Target: Cell division protein ZapA
Target sequence: MSHSDDLHKTKVTIFGSEYVLSSEESEEYTSKISNFVDQKMNLIAAVENTGDTARIALMAAFDIANQIVRHRTRRREDRIRIDEALRRLEQHIDSAEK
Starting binder, the first running best: PRKRLTIGPPDPGDIRGRIEGDDGDVIYIRLRFDDDPDDDDDDDDARFLRIAIAIAIAIAAIARRAR

In silico complex, binder last:
């Protein structure tokens, strides 16, 4: 028996096609993510003059990539602020021991 | 540092994630961004988006192969 038995297979429908996704995430979580991708592809299809699924999926991936970059930027800024606060707290504790 | 897609469990071995279409096509994906080593497993939004982009890229690849 291996821990690979923890993989969940989730059947989802995305942009009119069915897929089986293997992931360690629950079926519910995987379905939620699949729904998100489906919604983005449908929005892109509504504004583009193409029915090319490959193109629409690539444009969805590009949009999600932009979201990832923006999220990481906010995380880095927050991390810097937290690190500064912790450094100030450490200095305060050191001073109190004297 | 080189970019690659990583999705799925660290075990078993080489399987990082896979997407199967109705016609039996299977794409194995590993998505990894050039990133800060502080990329946190507890960041639920980052995890969600990483899986979402991996799914979108896999669909694009499957659809292109079907043409």
């Amino acid at each position: 028996m291996s821990h690979s038995d923890d993989l969940h297979k989730t059947k989802v429908t995305i942009f009119g096609s069915e897929y089986v996704l293997s992931s360690e995430e629950s079926e519910e979580y995987t379905s939620k993510i699949s729904n998100f991708v489906d919604q983005k592809m449908n929005l892109i299809a509504a504004v583009e003059n193409t029915g090319d699924t490959a193109r629409i999926a690539l444009m969805a991936a590009f949009d999600i990539a932009n979201q990832i970059v923006r999220h990481r930027t906010r995380r880095r800024e927050d991390r810097i602020r937290i690190d500064e606060a912790l450094r100030r707290l450490e200095q305060h504790i050191d001073s109190a021991e004297k | 540092p080189r970019k690659r897609l990583t999705i799925g469990p660290p075990d078993p071995g080489d399987i990082r994630g896979r997407i199967e279409g109705d016609d039996g096509d299977v794409i194995y994906i590993r998505l990894r961004f050039d990133d800060d080593p502080d990329d946190d497993d507890d960041d639920d939004d980052a995890r969600f988006l990483r899986i979402a982009i991996a799914i979108a890229i896999a669909i694009a690849a499957i659809a292109r192969r079907a043409r």

The structures and binding effects below are computed by a prediction model, not measured, and real binding may differ.

## Variant 1

Problem: Quick question: does P10E/D11S/D22E make the binder bind the target better? In the binder's loops, Pro10 grazes the target's Glu24, Asp22 grazes its Glu18, and Asp11 touches nothing steadily.

Solution: No, predicted binding stays about the same, and the running best is kept. None of the three new side chains holds a steady contact. Elsewhere, binder Phe33 now packs on the target's Arg72, while binder Arg18 and Ile19 lose their contacts with the target's Lys9, Ser22 and Tyr19. The edited positions carry little of the interface, which probably explains the small effect.

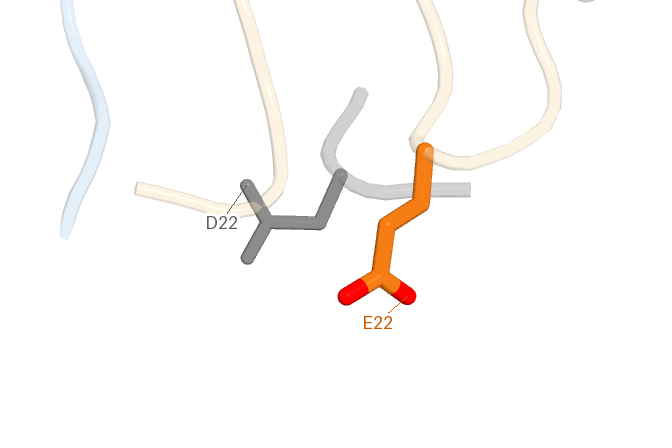
Close-up of D22E, old side chain gray and new one orange, with the old binder laid onto the new pose and no target residue close enough to be drawn. These views use one predicted model apiece and draw its polar contacts as dashes; the text counts only contacts that most of the models share.

## Variant 2

Problem: Describe how the F33W/D39P/D40N/A46L variant is predicted to bind the target compared with the running best. In the binder's acidic loop, Asp39 and Asp40 form salt bridges with the target's Arg72 and Arg75. Phe33 has no steady contact, and Ala46, at the start of the helix, just reaches the target's His71.

Solution: It is expected to bind just as the reference does, so nothing is carried forward. Both salt bridges go, but binder Asp41 forms one with Arg75, and Leu46 packs on the target's Ile68, His71 and Arg72. Trp33 only brushes Ile68 and Arg72. The larger hydrophobic side chain at 46 and the replacement salt bridge may offset the lost charges.

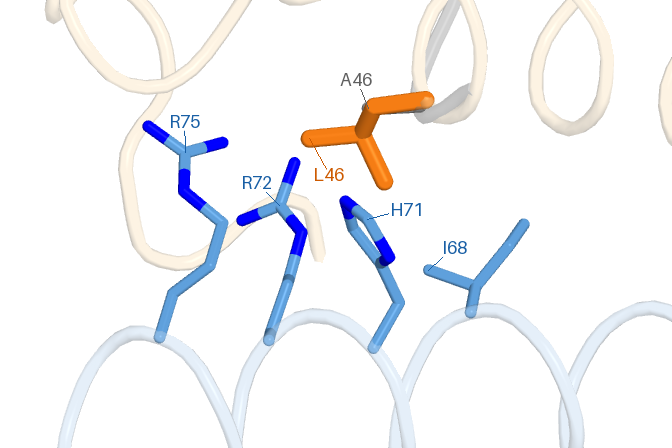
Close-up of A46L with the target's Ile68, His71, Arg72 and Arg75.

## Variant 3

Problem: Does E20L/D40P/F48I/I51V hurt the binder's predicted binding? Binder Glu20, in a strand, pairs through its backbone with the target's Val20, and Asp40 bridges Arg75. On the binder's helix, Phe48 packs on the target's Tyr29, Lys32, Ile33 and Phe36, and Ile51 on Glu25 and Ile33.

Solution: Yes, it is predicted to hurt binding, and the running best stands. The binder shifts on the target. Ile48 keeps only Tyr29 and Ile33, and Val51 only Ile33. Leu20 has no steady contact, while Pro40 packs on Arg79 and makes a backbone hydrogen bond to Arg75. Binder Ile27 takes over the backbone pairing with Val20. The smaller side chains at 48 and 51 cover less of the target, but with four edits together the contacts do not show which one is responsible.

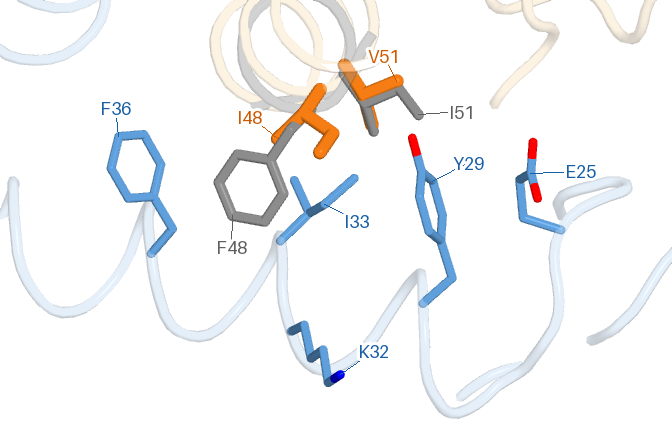
Close-up of F48I and I51V with the target's Glu25, Tyr29, Lys32, Ile33 and Phe36.

## Variant 4

Problem: Is it true that D22E/D35P/D42G/I53T would leave binding to the target unaffected? Binder Ile53, mid-helix, packs on the target's Ala61, Ile64, Ala65 and Ile68. Asp22 grazes Glu18, and Asp35 and Asp42 touch nothing steadily.

Solution: Yes, essentially unaffected, according to the model, and the running best does not change. Thr53 only skims the four residues that Ile53 packed on. Glu22 gains a hydrogen bond to the backbone of the target's Glu18, and positions 35 and 42 stay free of contact. Threonine is smaller and more polar than isoleucine, which likely accounts for the looser contact; the rest of the helix seems able to absorb it.

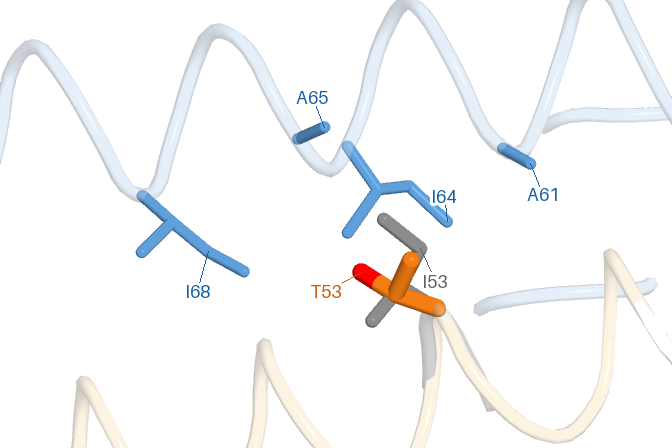
Close-up of I53T with the target's Ala61, Ile64, Ala65 and Ile68.

## Variant 5

Problem: Assess whether P9V/D22E/D34P/D35P damages predicted binding to the target. All four positions are in binder loops. Pro9 and Asp22 lightly touch the target's Glu24 and Glu18, and Asp34 and Asp35 make no steady contact.

Solution: It doesn't; predicted binding is stable, and the edits are not kept. None of the new side chains finds a steady partner, yet the binder shifts. Arg18 and Ile19 lose their places beside the target's strand, while Val26 packs on Val20, and Ile27 packs on Tyr19 and pairs through its backbone with Glu18. One set of strand contacts appears to stand in for another.

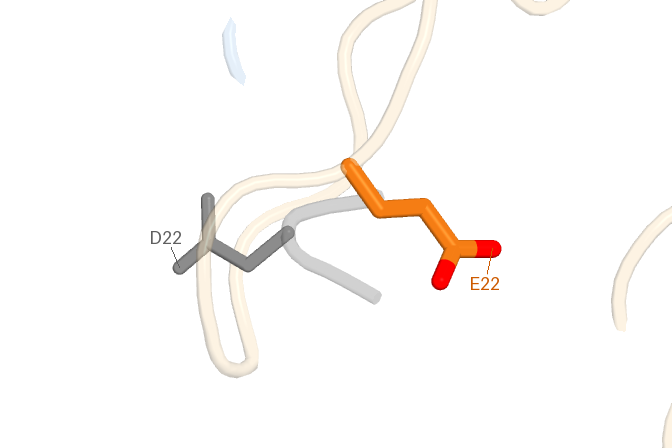
Close-up of D22E, with the old binder laid onto the new pose and no target residue close enough to be drawn.

## Variant 6

Problem: Would you please tell me where the F48L/A56Y/A63W variant is predicted to stand relative to the running best in terms of binding the target? On the binder's helix, Phe48 packs on the target's Tyr29, Lys32, Ile33 and Phe36, Ala56 on Ala60 and Ala61, and Ala63 on Thr53 and Ala54.

Solution: Far behind the reference, by the model's estimate, so the running best remains. The model no longer places the binder with confidence, and no new contacts can be read. Tyrosine and tryptophan are much bulkier than the alanines they replace, so crowding against the target is a likely cause, though the three edits are not separated.

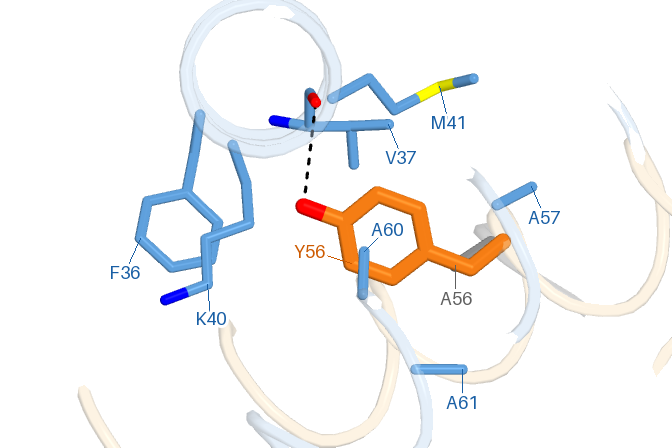
Close-up of A56Y with the target's Phe36, Val37, Lys40, Met41, Ala57, Ala60 and Ala61.

## Variant 7

Problem: Quick question: does D34Q/D38N/A46S make the binder bind the target better? Binder Asp38 forms a salt bridge with the target's Arg79, Ala46 grazes His71, and Asp34 has no steady contact.

Solution: No, predicted binding stays about the same, and the running best is unchanged. Asn38 loses its arginine partner, Ser46 gains a hydrogen bond to His71, and Gln34 remains without a contact. Asparagine carries no charge, so it cannot keep the salt bridge; other acids in the loop probably soften the loss.

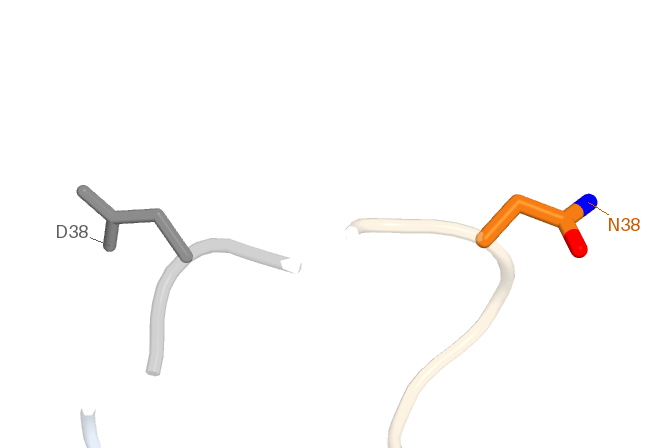
Close-up of D38N, with the old binder laid onto the new pose and no target residue close enough to be drawn.

## Variant 8

Problem: Describe how the P9N/D38S/L49I variant is predicted to bind the target compared with the running best. Binder Leu49, on the helix, packs on the target's Phe36, Ile64, Gln67 and Ile68. Asp38 bridges Arg79, and Pro9 grazes Glu24.

Solution: It is expected to bind more weakly than the reference, which stays in place. Ile49 keeps Ile64 and Ile68 but loses Phe36 and Gln67. Asn9 and Ser38 have no steady contact, and the binder shifts, costing Arg18 and Ile19 their strand contacts. Isoleucine is as hydrophobic as leucine but shaped differently, so a poorer fit at 49 is a reasonable suspicion, not an isolated cause.

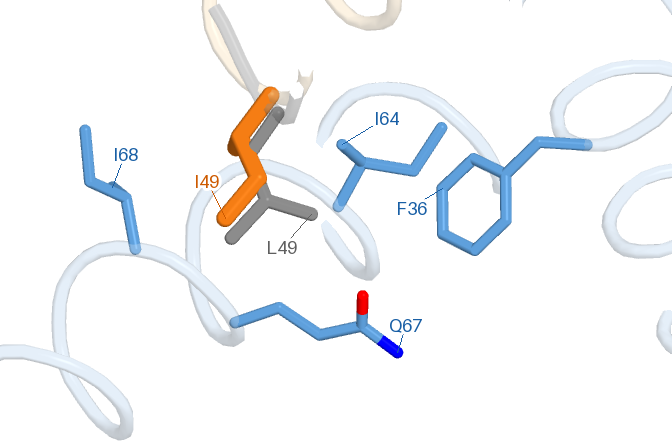
Close-up of L49I with the target's Phe36, Ile64, Gln67 and Ile68.

## Variant 9

Problem: Does R47D/I53T/R67Q hurt the binder's predicted binding? Binder Arg47 and Arg67, near opposite ends of the helix, form salt bridges with the target's Glu25 and Asp52. Ile53 packs on Ala61, Ile64, Ala65 and Ile68.

Solution: No, predicted binding is essentially unchanged, and none of the edits is adopted. Asp47 merely brushes Tyr29, and Thr53 keeps only Ala61. Gln67 holds Asp52 by a hydrogen bond, and binder Asp36 forms a new salt bridge with Arg72. Glutamine is uncharged but polar, which fits its continued hold on Asp52.

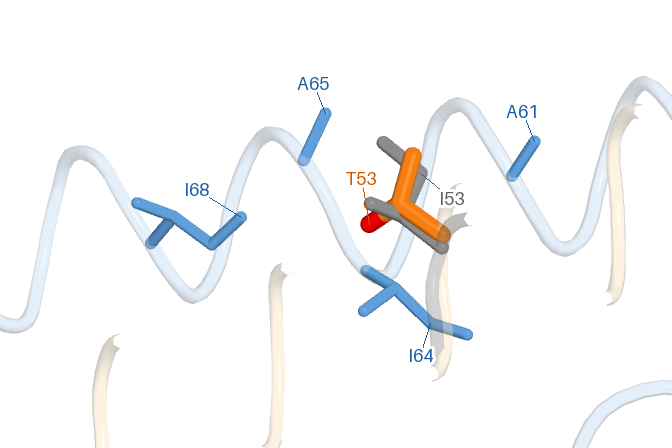
Close-up of I53T with the target's Ala61, Ile64, Ala65 and Ile68.

## Variant 10

Problem: Is it true that I19Y/G21K/A46S/A60F would leave binding to the target unaffected? In a binder strand, Ile19 packs on the target's Tyr19 and Leu21, and Gly21 grazes Glu18 and Tyr19. On the helix, Ala46 grazes His71, and Ala60 packs on Ala57 and Leu58.

Solution: Yes, essentially unaffected, as far as the model can tell, and the running best holds. The binder shifts, and Tyr19 and Lys21 have no steady contact. Binder Ile27 and Ile29 instead pair through their backbones with the target's Val20 and Ser22. Ser46 hydrogen-bonds to His71, and Phe60 adds Ala54 to its partners. Phenylalanine's greater size probably gives it that extra reach.

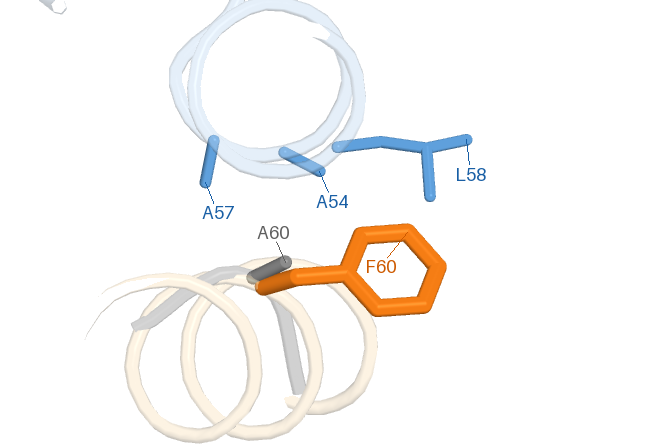
Close-up of A60F with the target's Ala54, Ala57 and Leu58.

## Variant 11

Problem: Assess whether D22E/A46L/I53T damages predicted binding to the target. Binder Asp22 and Ala46 only graze the target's Glu18 and His71, whereas Ile53 packs on Ala61, Ile64, Ala65 and Ile68.

Solution: It doesn't; predicted binding is stable, and the running best carries on as before. Leu46 packs on Ile68, His71 and Arg72, while Thr53 barely meets its old partners. Glu22 packs on Glu18 despite the like charges. The added hydrophobic contact at 46 may balance what is lost at 53.

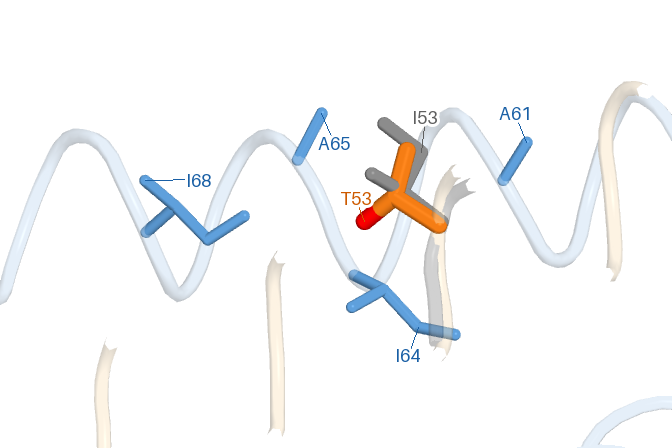
Close-up of I53T with the target's Ala61, Ile64, Ala65 and Ile68.

## Variant 12

Problem: Would you please tell me where the K3Y/R4E/L5I/R67Q variant is predicted to stand relative to the running best in terms of binding the target? Binder Lys3, Arg4 and Leu5, in the first strand, have no steady contact. Arg67 bridges the target's Asp52.

Solution: Ahead of the reference, the model predicts, so all four edits are carried forward. The binder's first strand now lies along the target's strand: Tyr3 and Ile5 pair through their backbones with Val20, and Ile5 also with Ser22 while packing on Tyr19 and Leu21. Glu4 bridges Lys9 and packs on Val20. Gln67 hydrogen-bonds to Asp52, and the old contacts of Arg18 and Ile19 disappear. An acid at 4 suits a lysine, where the former arginine would repel it, though the edits' shares cannot be separated.

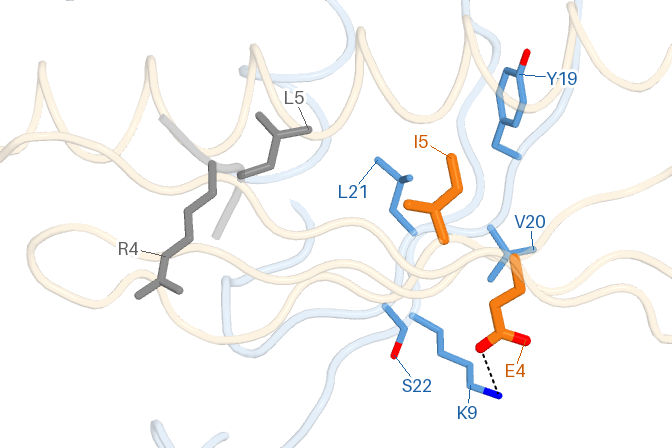
Close-up of L5I and R4E, with the old binder laid onto the new pose and the target's Lys9, Tyr19, Val20, Leu21 and Ser22.

## Variant 13

Problem: Quick question: does D45N/L49Y/I51V make the binder bind the target better? On the binder's helix, Asp45 packs on the target's His71, Leu49 on Phe36, Ile64, Gln67 and Ile68, and Ile51 on Glu25 and Ile33.

Solution: No, predicted binding stays about the same, and the running best is retained. Asn45 only grazes His71, Tyr49 loses Gln67 alone, and Val51 keeps Ile33. Tyrosine's large aromatic ring probably lets it go on covering the hydrophobic residues around 49.

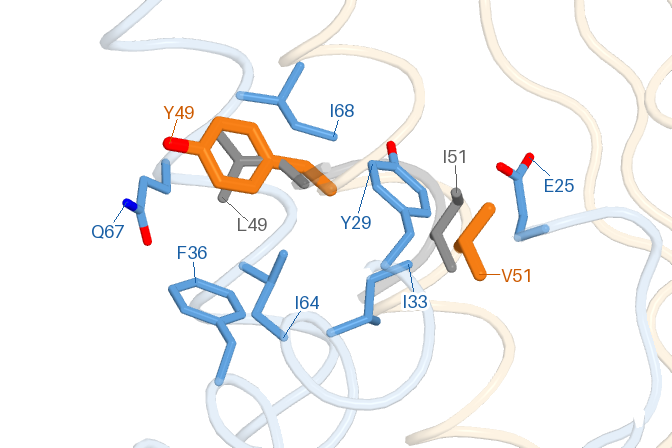
Close-up of L49Y and I51V with the target's Glu25, Tyr29, Ile33, Phe36, Ile64, Gln67 and Ile68.

## Variant 14

Problem: Describe how the E4Y/D45A/F48S variant is predicted to bind the target compared with the running best. Binder Glu4 bridges the target's Lys9 and packs on Val20, Asp45 packs on His71, and Phe48 packs on Tyr29, Lys32, Ile33 and Phe36.

Solution: It is expected to bind just as the reference does, and the edits are dropped. Tyr4 still packs on Val20 but loses the salt bridge, Ala45 only grazes His71, and Ser48 keeps just Ile33. Serine is small and polar, which fits the reduced contact, but the contacts do not explain why the prediction holds steady.

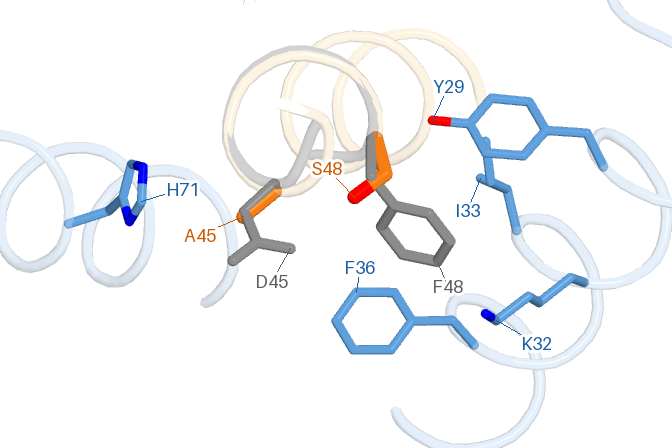
Close-up of F48S and D45A with the target's Tyr29, Lys32, Ile33, Phe36 and His71.

## Variant 15

Problem: Does D11S/G17L/D34E hurt the binder's predicted binding? Binder Asp34 makes a backbone hydrogen bond to the target's Arg72; Asp11 and Gly17 have no steady contact.

Solution: No, it is predicted to help, and all three edits join the running best. Glu34 keeps the backbone hydrogen bond, while Ser11 and Leu17 still touch nothing steadily. Elsewhere, binder Asp38 packs on Arg79 and forms a salt bridge with it, and Ile53 loses Ile68. The added pairing of opposite charges may contribute, but the contacts do not reveal which edit matters.

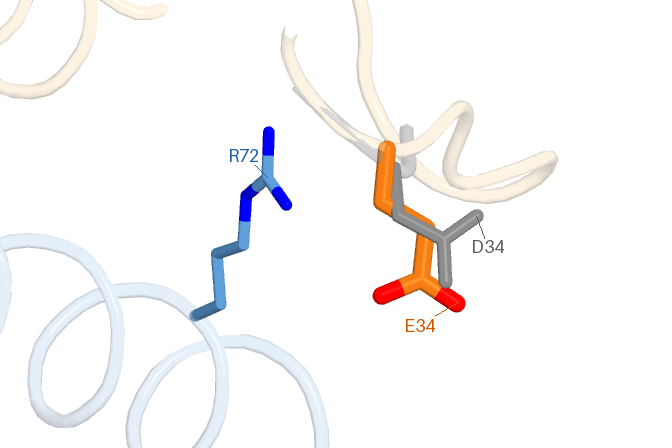
Close-up of D34E with the target's Arg72.

## Variant 16

Problem: Is it true that P10E/D35P/A46L would leave binding to the target unaffected? Binder Pro10 grazes the target's Glu25, Ala46 grazes His71, and Asp35 has no steady contact.

Solution: Yes, essentially unaffected, the model suggests, and the running best stays. Leu46 packs on Ile68 and His71, and binder Asp39 gains a salt bridge with Arg72, but Asp43 no longer packs on Arg75. Glu10 and Pro35 have no steady contact. Leucine's larger hydrophobic side chain likely explains the contact gained at 46, which brings no predicted advantage here.

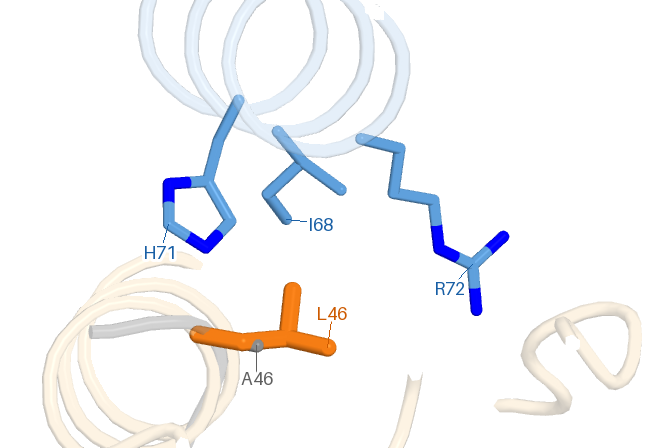
Close-up of A46L with the target's Ile68, His71 and Arg72.

## Variant 17

Problem: Assess whether I51L/A56V/A63P damages predicted binding to the target. On the binder's helix, Ile51 packs on the target's Glu25 and Ile33, Ala56 on Ala61, and Ala63 on Thr53 and Ala54.

Solution: It does; predicted binding suffers, and the running best is kept. Leu51 holds both partners, and Val56 reaches Val37, Ala60, Ala61 and Ile64. Pro63, however, has no steady contact. Proline commonly disturbs helices, so it is the likeliest culprit, though no variant tests it alone.

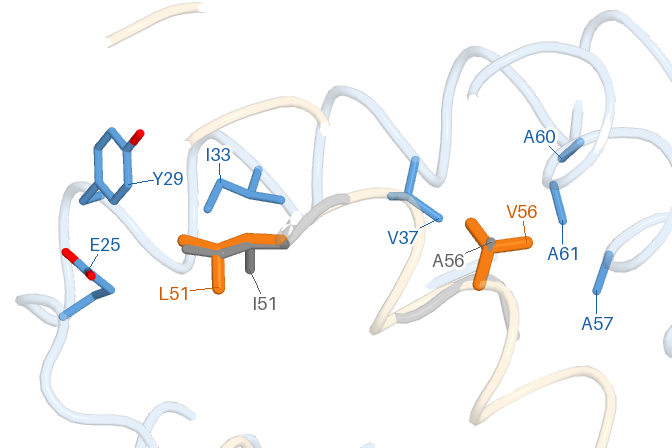
Close-up of A56V and I51L with the target's Glu25, Tyr29, Ile33, Val37, Ala57, Ala60 and Ala61.

## Variant 18

Problem: Would you please tell me where the F33N/F48L/A60Q/A63S variant is predicted to stand relative to the running best in terms of binding the target? Binder Phe33 grazes the target's Ile68. On the helix, Phe48 packs on Tyr29, Lys32, Ile33 and Phe36, Ala60 on Ala57 and Leu58, and Ala63 on Thr53 and Ala54.

Solution: Behind the reference, by prediction, so these edits are not carried forward. Leu48 keeps only Phe36, and Asn33 grazes Arg72. Gln60 and Ser63 retain their partners, but binder Asp38 loses Arg79. Leucine lacks phenylalanine's aromatic ring, which may explain the reduced contact at 48; the weaker prediction cannot be pinned on that edit alone.

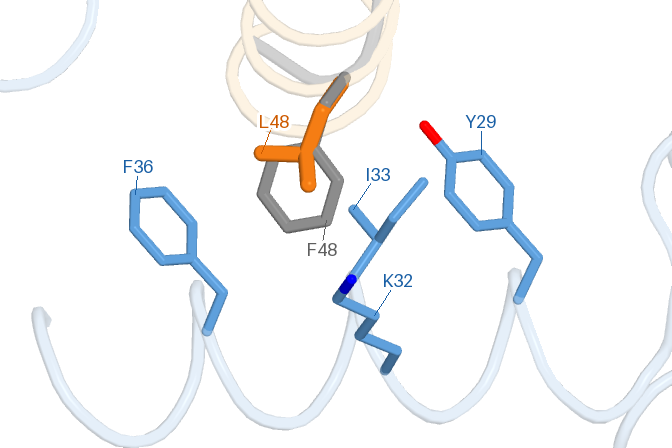
Close-up of F48L with the target's Tyr29, Lys32, Ile33 and Phe36.

## What ZapA wants from a binder

The overall best is the running best set by D11S/G17L/D34E on top of K3Y/R4E/L5I/R67Q, predicted to bind far better than the start.
Final binder sequence: PRYEITIGPPSPGDIRLRIEGDDGDVIYIRLRFEDDPDDDDDDDDARFLRIAIAIAIAIAAIARRAQ

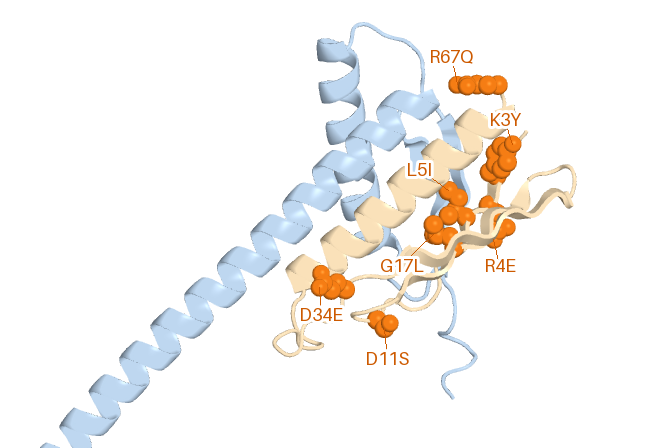
The whole final complex, target pale blue and binder pale orange, with the side chains that differ from the start as orange spheres.

The predictions favor a binder whose first strand, residues 3 to 7, pairs with the target's Val20 and Ser22. Ile5 adds hydrophobic contact there, and Glu4 meets Lys9, although tyrosine at 4 is also tolerated in one combination.

The helix supplies the broad hydrophobic face: Phe48, Leu49, Ile51, Ile53, Ile55, Ile59 and Ile62, with small alanines at 52, 56 and 63 where it sits close to the target. These positions are not equally strict. Threonine at 53 is tolerated in three combinations, tyrosine at 49 and serine at 48 in one each. Position 60 accepts phenylalanine in one combination.

Acids at 38, 40 and 43 suit the target's Arg75 and Arg79, though single salt bridges often seem replaceable. At 67, glutamine serves as well as arginine for holding Asp52.

The predictions advise against placing tyrosine at 56 and tryptophan at 63 together, and cast suspicion on proline at 63 and isoleucine at 49. Each of these came with other edits, so they are cautions, not settled rules. Extra contact alone, as with leucine at 46, brings no predicted gain.